Nanobody variants against a Pontibacillus tRNA methyltransferase

Target, a tRNA methyltransferase from Pontibacillus: MKKVISQVVKQKIRNLSVHDLLEQSREFNVPLTKSQATEIVAFLKNSNLNPLDEKDRMKALKKLAQITDPKTAQKVNKIFQEMIKENGLSHWF

Starting nanobody, numbered sequentially along the chain: QLQLVESGGGLVQPGGSLRLSCAASGFSIQFYATAWVRQPHGKGLEYIATIGELVDSPWYSDSVKGRFTISRDNAKNTLYLQMNSLKPEDTAMYYCARLRGIRRGGSITYKGQGTQVTVSS

Co-folded model of the target and the binder:
């Protein structure tokens, strides 16, 4: 189960474009500039991040705060936690 | 510009099968919860099948469970509905829909123009 979820999320990251991220940022009311979105996508694609590993998630949130600001990173983390809960995956993260 | 285009509808006899397709453009279907909804003539919309935004975990209404299968092909950016054992009660306009990113009550943000399915002798 955890291995399959990790592969699904990694595949979604591989397929993520700057346009997709900007669309999602508007959907969740998390304003990002095109430049910020470009940096985030580049980081995600180059980092070989394991989204189920807490250390990797903390590294990603720290990078997000550096690209944007700490309040934006906190909001994204809350959105992530809600998404996990709504999909019934809370015990895996 | 966001667009959802349904196809594959038509006239079919009771007990028959149809496969509906929904081509999405302007967004990547894999990042959104999506659904098939239908509207019988003169009636409201009925949600019949959904796929979640994070994992492909389908939900079906009791009216279609066991007969219909929702699926999606992320590489083709297309949503499908396989409809088997069709009944006259399945006659409706069928729409694919994009739901909110975090699903709470199945709010529709975009809906296509629909494809008609008619089940009649």
């Amino acid at each position: 189960m955890k291995k399959v979820i990790s592969q699904v999320v990694k595949q979604k990251i591989r397929n993520l474009s700057v346009h997709d991220l900007l669309e999602q940022s508007r959907e969740f009311n998390v304003p990002l500039t095109k430049s910020q979105a470009t940096e985030i996508v580049a980081f995600l694609k180059n980092s070989n991040l394991n989204p189920l590993d807490e250390k990797d998630r903390m590294k990603a949130l720290k990078k997000l705060a550096q690209i944007t600001d700490p309040k934006t990173a906190q909001k994204v983390n809350k959105i992530f936690q809600e998404m996990i809960k709504e999909n019934g995956l809370s015990h895996w993260f | 510009q966001l667009q959802l285009v349904e196809s594959g509808g038509g006239l079919v006899q009771p007990g028959g099968s149809l496969r509906l397709s929904c081509a999405a453009s302007g967004f990547s279907i894999q990042f959104y919860a999506t659904a098939w909804v239908r509207q019988p003539h003169g009636k409201g919309l009925e949600y019949i099948a959904t796929i979640g935004e994070l994992v492909d975990s389908p939900w079906y209404s009791d009216s279609v469970k066991g007969r219909f299968t929702i699926s999606r092909d992320n590489a083709k950016n297309t949503l499908y509905l396989q409809m088997n054992s069709l009944k006259p009660e399945d006659t409706a306009m069928y729409y694919c829909a994009r739901l909110r990113g975090i699903r709470r009550g199945g709010s529709i943000t975009y809906k296509g123009q629909g494809t008609q399915v008619t089940v009649s002798s």

All complexes were modelled and all binding outcomes predicted from them, not measured.

With Leu54→His and Ile102→Val, the nanobody was predicted to bind worse than the starting design. Leu54, in CDR2, had rested against the target's Met83, Asn87 and Leu89, and Ile102, in CDR3, against its Phe28 and Glu82. The variant could not be placed reliably, but a polar ring at one site and a shorter side chain at the other may have weakened hydrophobic packing.

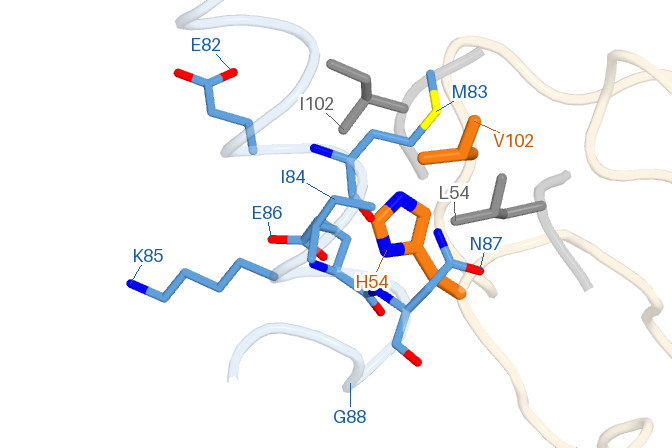
Leu54→His and Ile102→Val laid onto the earlier pose near target Glu82, Met83 and Asn87, with old side chains gray, new ones orange and target residues blue. The close-ups each come from a single predicted structure, whose polar contacts are dashed; the text goes by what most predictions agree on, which may be fewer bonds.

Ser28→Ala with Tyr32→Phe, both in CDR1, underperformed the starting design in silico. Ser28 had hydrogen-bonded to target Asp20, and Tyr32 had leaned on target Gln24. Each mutation removed a hydroxyl facing a polar helix, a plausible cost, although no dependable pose emerged to confirm it.

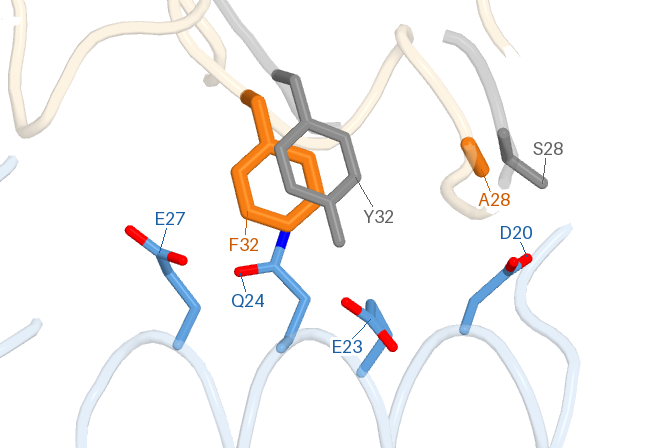
Ser28→Ala and Tyr32→Phe beside target Asp20, Glu23, Gln24 and Glu27.

Gln30→Ala made a poorer predicted binder than the starting design. This CDR1 glutamine had formed a backbone hydrogen bond with target Lys12 and a hydrogen bond to target Asn15. The variant's placement was uncertain, but alanine lacks the side-chain amide, so the bond to Asn15 was the likely loss.

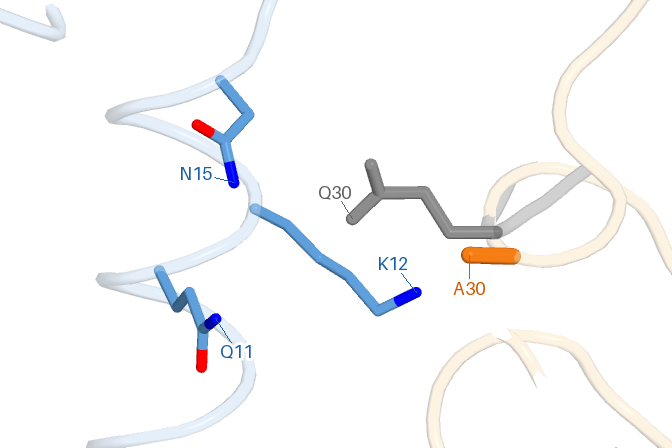
Gln30→Ala with target Gln11, Lys12 and Asn15.

Arg98→Pro and Ile102→Leu together were expected to reduce affinity, and the starting design remained the current lead. Arg98, at the base of CDR3, had formed salt bridges with target Glu23 and Glu27. Proline removes that charge and constrains the backbone, while leucine may have fitted target Phe28 differently. No convincing pose was found, and neither mutation could be blamed alone.

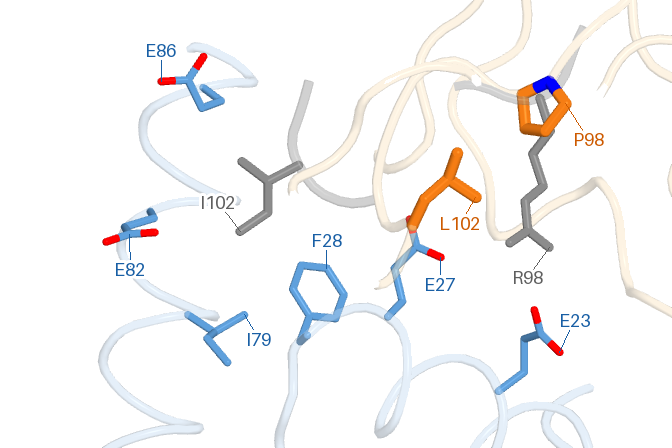
Arg98→Pro and Ile102→Leu laid onto the earlier pose, near target Glu23, Glu27, Phe28 and Glu82.

The variant carrying Ile102→Ala and Arg104→Ser came out about level in the prediction and was not kept. Ala102 sat against target Glu86 instead of Phe28 and Glu82, and Ser104 gave up the arginine's marginal contact with Glu86. Binder Gly101 lost its backbone hydrogen bond to target Glu27. New links may have compensated: a salt bridge from binder Arg100 to Glu27, and a backbone hydrogen bond from binder Gly26 to target His19.

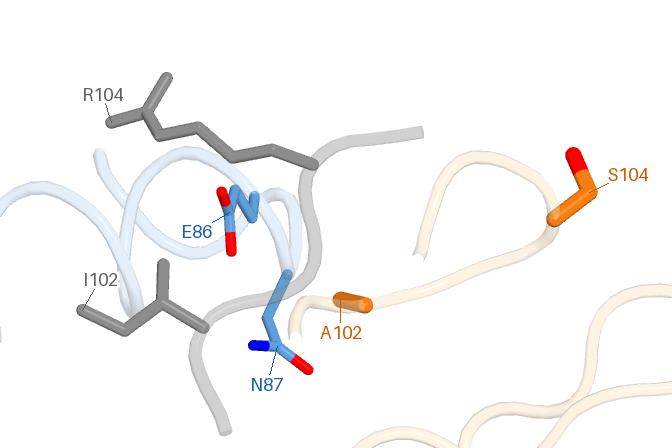
Ile102→Ala and Arg104→Ser near target Glu86 and Asn87, with the old binder laid onto the new pose.

Leu54→Tyr with Arg104→Lys came out behind the starting design in the prediction. Arg104 had only grazed target Glu86, whereas Leu54 had nestled among the target's Met83, Asn87 and Leu89. Tyrosine may have been too bulky there, though the variant gave no trustworthy pose to inspect.

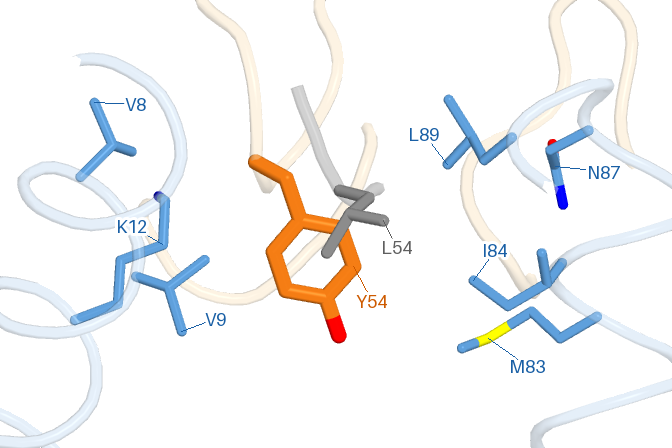
Leu54→Tyr among target residues including Lys12, Met83, Asn87 and Leu89.

Gly101→Leu with Arg104→Lys was predicted to bind far better and became the current lead. Gly101 had offered a backbone hydrogen bond to target Glu27. Leucine instead reached the target's Phe28, Glu82, Met83 and Glu86, taking over the Phe28 contact from binder Ile102. The binder's Leu2, Phe31 and Leu54 also gained packing against target Glu23, Asn15 and Ile84, respectively. Lys104 made no lasting contact, so leucine filling a partly hydrophobic patch between helices was the likelier cause, although it was not tested alone.

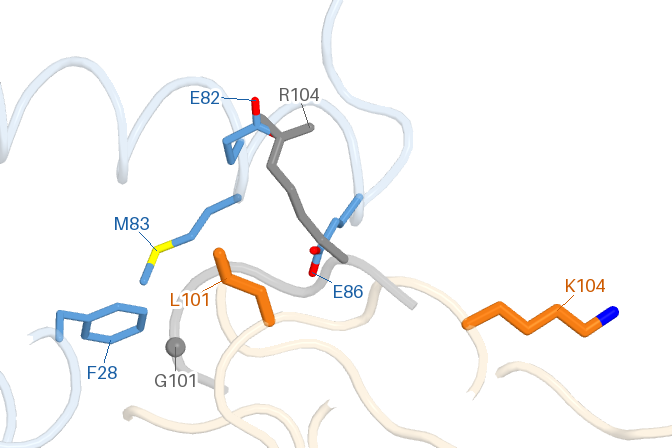
Gly101→Leu and Arg104→Lys near target Phe28, Glu82, Met83 and Glu86, with the old binder laid onto the new pose.

In CDR2, Gly52→Ser and Val55→Ile were expected to enhance affinity, and both were carried forward. Gly52 had scarcely reached target Asn87, but the serine hydrogen-bonded to it. Ile55 kept valine's contact with target Leu89 and extended to Asn87. Binder Asp56 gained a salt bridge with target Lys12, while Leu54 let go of Leu89. A small hydroxyl and a slightly larger aliphatic group seemed to suit this mixed polar and hydrophobic surface.

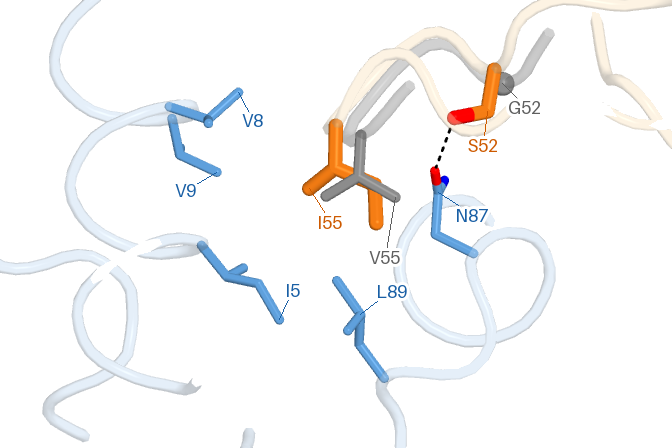
Gly52→Ser and Val55→Ile with target Ile5, Val8, Val9, Asn87 and Leu89.

Gln30→Leu combined with Ser52→Leu gave a far poorer predicted binder than the current lead. Gln30 had hydrogen-bonded to target Asn15, and Ser52 to target Asn87. A leucine side chain can make neither bond and might have crowded position 52, but the variant's binding geometry was unresolved.

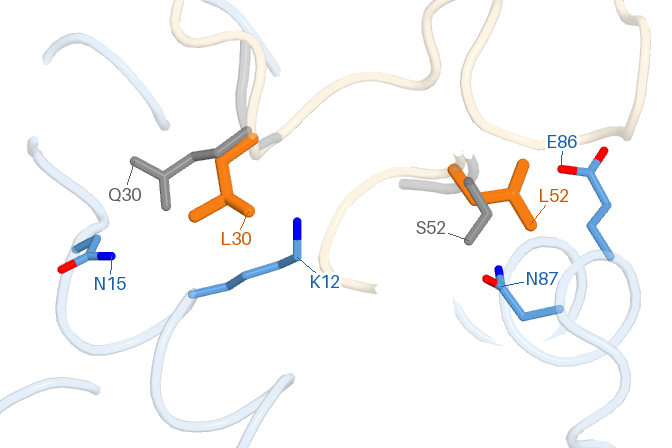
Gln30→Leu and Ser52→Leu laid onto the earlier pose, near target Lys12, Asn15, Glu86 and Asn87.

Gly26→Thr with Glu53→Phe underperformed the current lead in silico by a wide margin. Thr26 gained a backbone hydrogen bond to target His19. Phe53 removed a negative charge close to target Glu86, stayed against Met83 and added packing on Asn87 and Leu89. However, the hydrogen bonds from binder Ser52 to Asn87 and from binder Tyr32 to the backbone of target Gln24 disappeared, as did binder Phe31's contact with target Asn15. These losses may have outweighed the new packing.

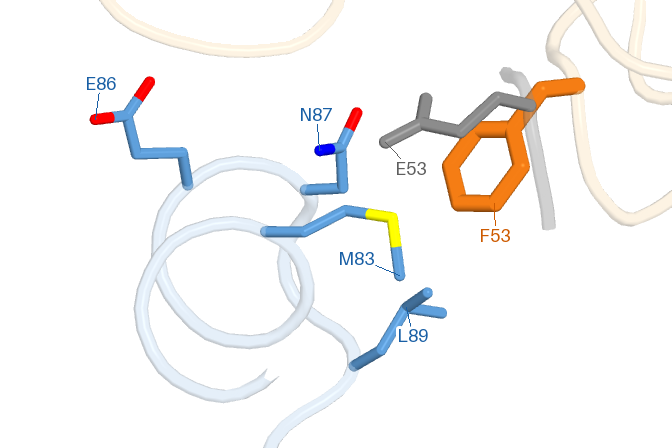
Glu53→Phe beside target Met83, Glu86, Asn87 and Leu89.

Ser57→Met came out ahead in the prediction and became the current lead. The serine had no consistent contact, whereas the longer, flexible methionine lay against target Asn87, to which binder Leu54 added a backbone hydrogen bond. Closer engagement of Asn87 apparently outweighed losses elsewhere, including Leu54's packing on target Ile84 and the salt bridge between binder Arg100 and target Glu27.

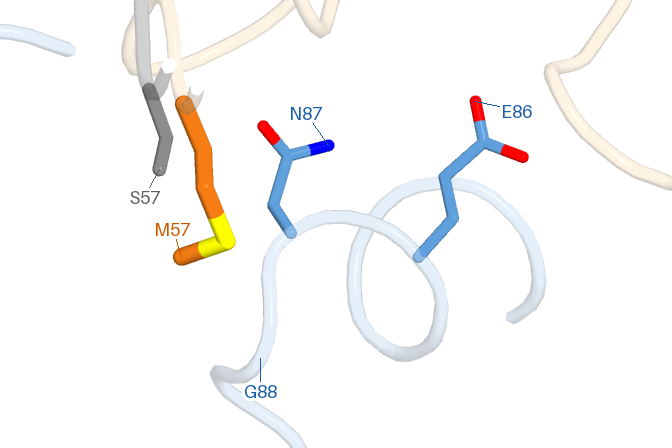
Ser57→Met beside target Glu86, Asn87 and Gly88.

Tyr32→Arg with Ile102→Val was expected to reduce affinity sharply and was dropped. Arg32 exchanged tyrosine's packing on target Gln24 and Glu27 for salt bridges with Glu23 and Glu27. Val102 still touched target Glu86 but lacked isoleucine's backbone hydrogen bond to it, and binder Met57 came away from target Asn87. The new charge pairs seemingly could not repay the lost fit.

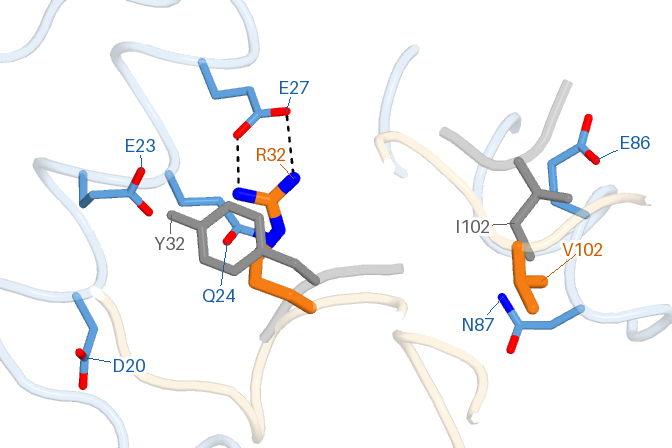
Tyr32→Arg and Ile102→Val with target residues including Glu23, Gln24, Glu27 and Glu86.

Arg103→Gly, in CDR3, was predicted to bind far worse than the current lead. The salt bridge with target Glu82 gave way to a backbone hydrogen bond with target Glu86, which in turn lost its packing with binder Glu53 and its backbone hydrogen bond with binder Ile102. Glycine's flexibility may have unsettled the loop.

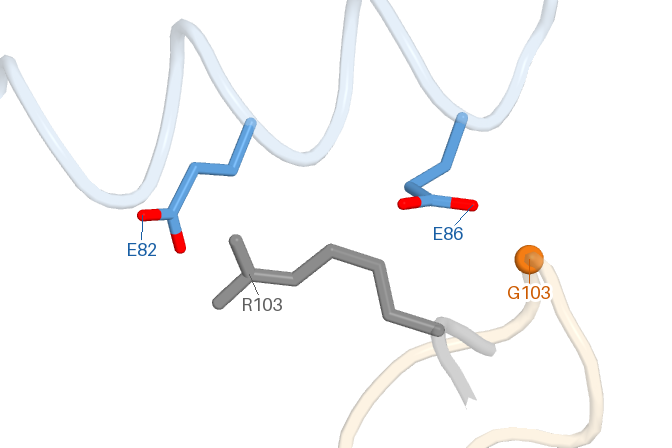
Arg103→Gly with target Glu82 and Glu86.

Arg103→Ile left predicted affinity about unchanged, so the arginine stayed. Isoleucine also gave up the salt bridge with target Glu82 and only brushed Glu86, but the neighbouring contacts survived and binder Leu54 regained target Ile84. This suggested that the bridge was dispensable, and that glycine's penalty had more to do with loop shape than charge.

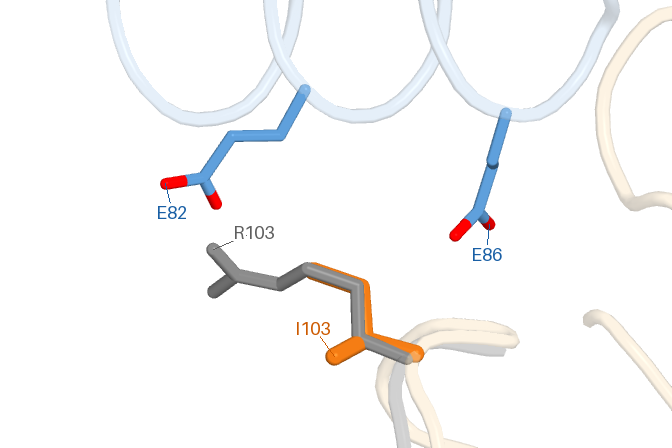
Arg103→Ile with target Glu82 and Glu86.

Tyr32→Glu and Leu54→Phe together came out far behind the current lead in the prediction. Tyr32 had lain against target Gln24 and Glu27, and Leu54 against target Met83 and Asn87. With no reliable pose, the causes could only be inferred: glutamate may have been repelled by the acidic helix, and phenylalanine may have fitted poorly, like the other rings tried at position 54.

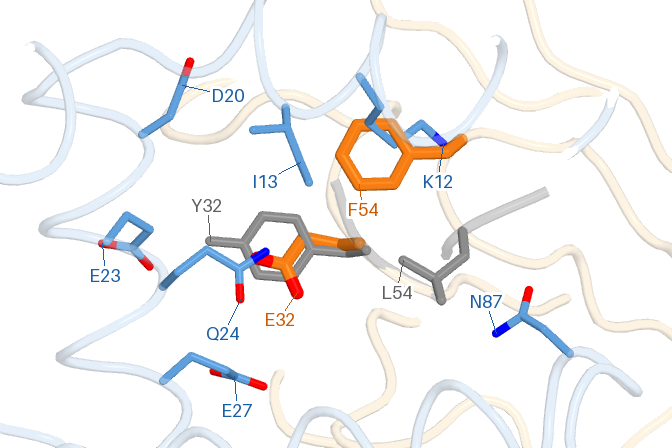
Tyr32→Glu and Leu54→Phe laid onto the earlier pose, near target Lys12, Glu23, Gln24, Glu27 and Asn87.

Tyr32→Lys on its own made a far poorer predicted binder and was not kept. Lysine formed salt bridges with target Glu23 and Glu27 and both touched and hydrogen-bonded to Gln24, while binder Leu54 picked up target Val9. These favorable-looking contacts did not explain the result. As with arginine, exposed charge pairs may have been worth less than the tyrosine's packing.

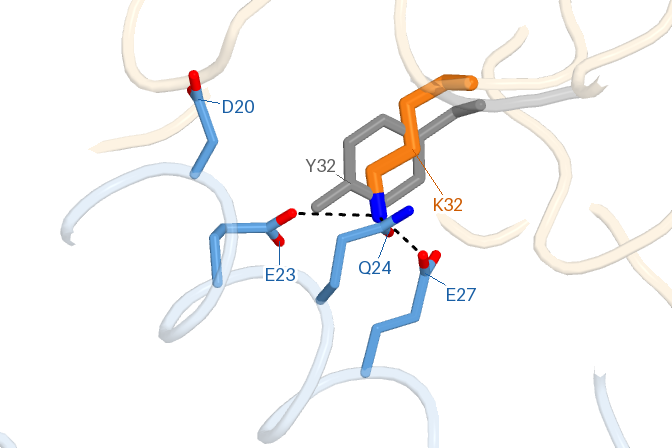
Tyr32→Lys facing target Asp20, Glu23, Gln24 and Glu27.

The best design overall carried Gly52→Ser, Val55→Ile, Ser57→Met, Gly101→Leu and Arg104→Lys. It had a confidently modelled interface and was predicted to bind far better than the starting nanobody.

Its sequence: QLQLVESGGGLVQPGGSLRLSCAASGFSIQFYATAWVRQPHGKGLEYIATISELIDMPWYSDSVKGRFTISRDNAKNTLYLQMNSLKPEDTAMYYCARLRLIRKGGSITYKGQGTQVTVSS

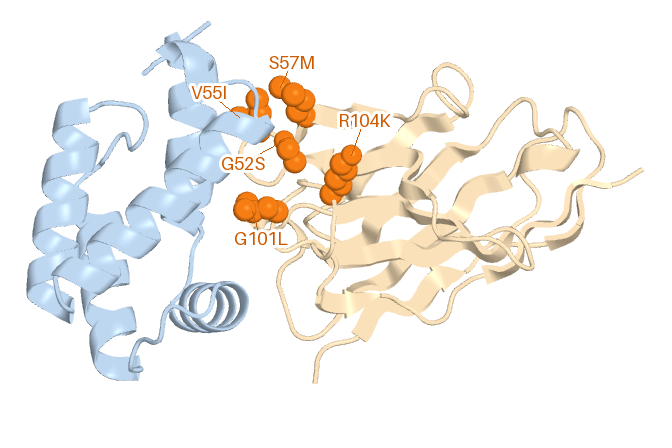
The whole final complex, with the target pale blue, the binder pale orange and side chains that differ from the start as orange spheres.

The predictions favored adding aliphatic packing where the binder had small residues, while preserving its polar anchors. In CDR3, that meant leucine at 101 against target Phe28, Glu82 and Glu86, with Arg98 paired to target Glu23 and Glu27. In CDR2, it meant a small hydrogen-bonding serine at 52 and nonaromatic hydrophobic residues at 54, 55 and 57, gathered around target Asn87. In CDR1, it meant keeping polar Ser28 and Gln30, Phe31 against target Lys12 and Leu16, and Tyr32 against target Gln24 and Glu27.

The predictions disfavored charged replacements for binder Tyr32, even those forming salt bridges, as well as alanine at 30 and glycine at 103, where isoleucine was tolerated. Rings at 53 or 54, leucine at 30 or 52 and proline at 98 also looked best avoided, although each was tried only alongside another mutation.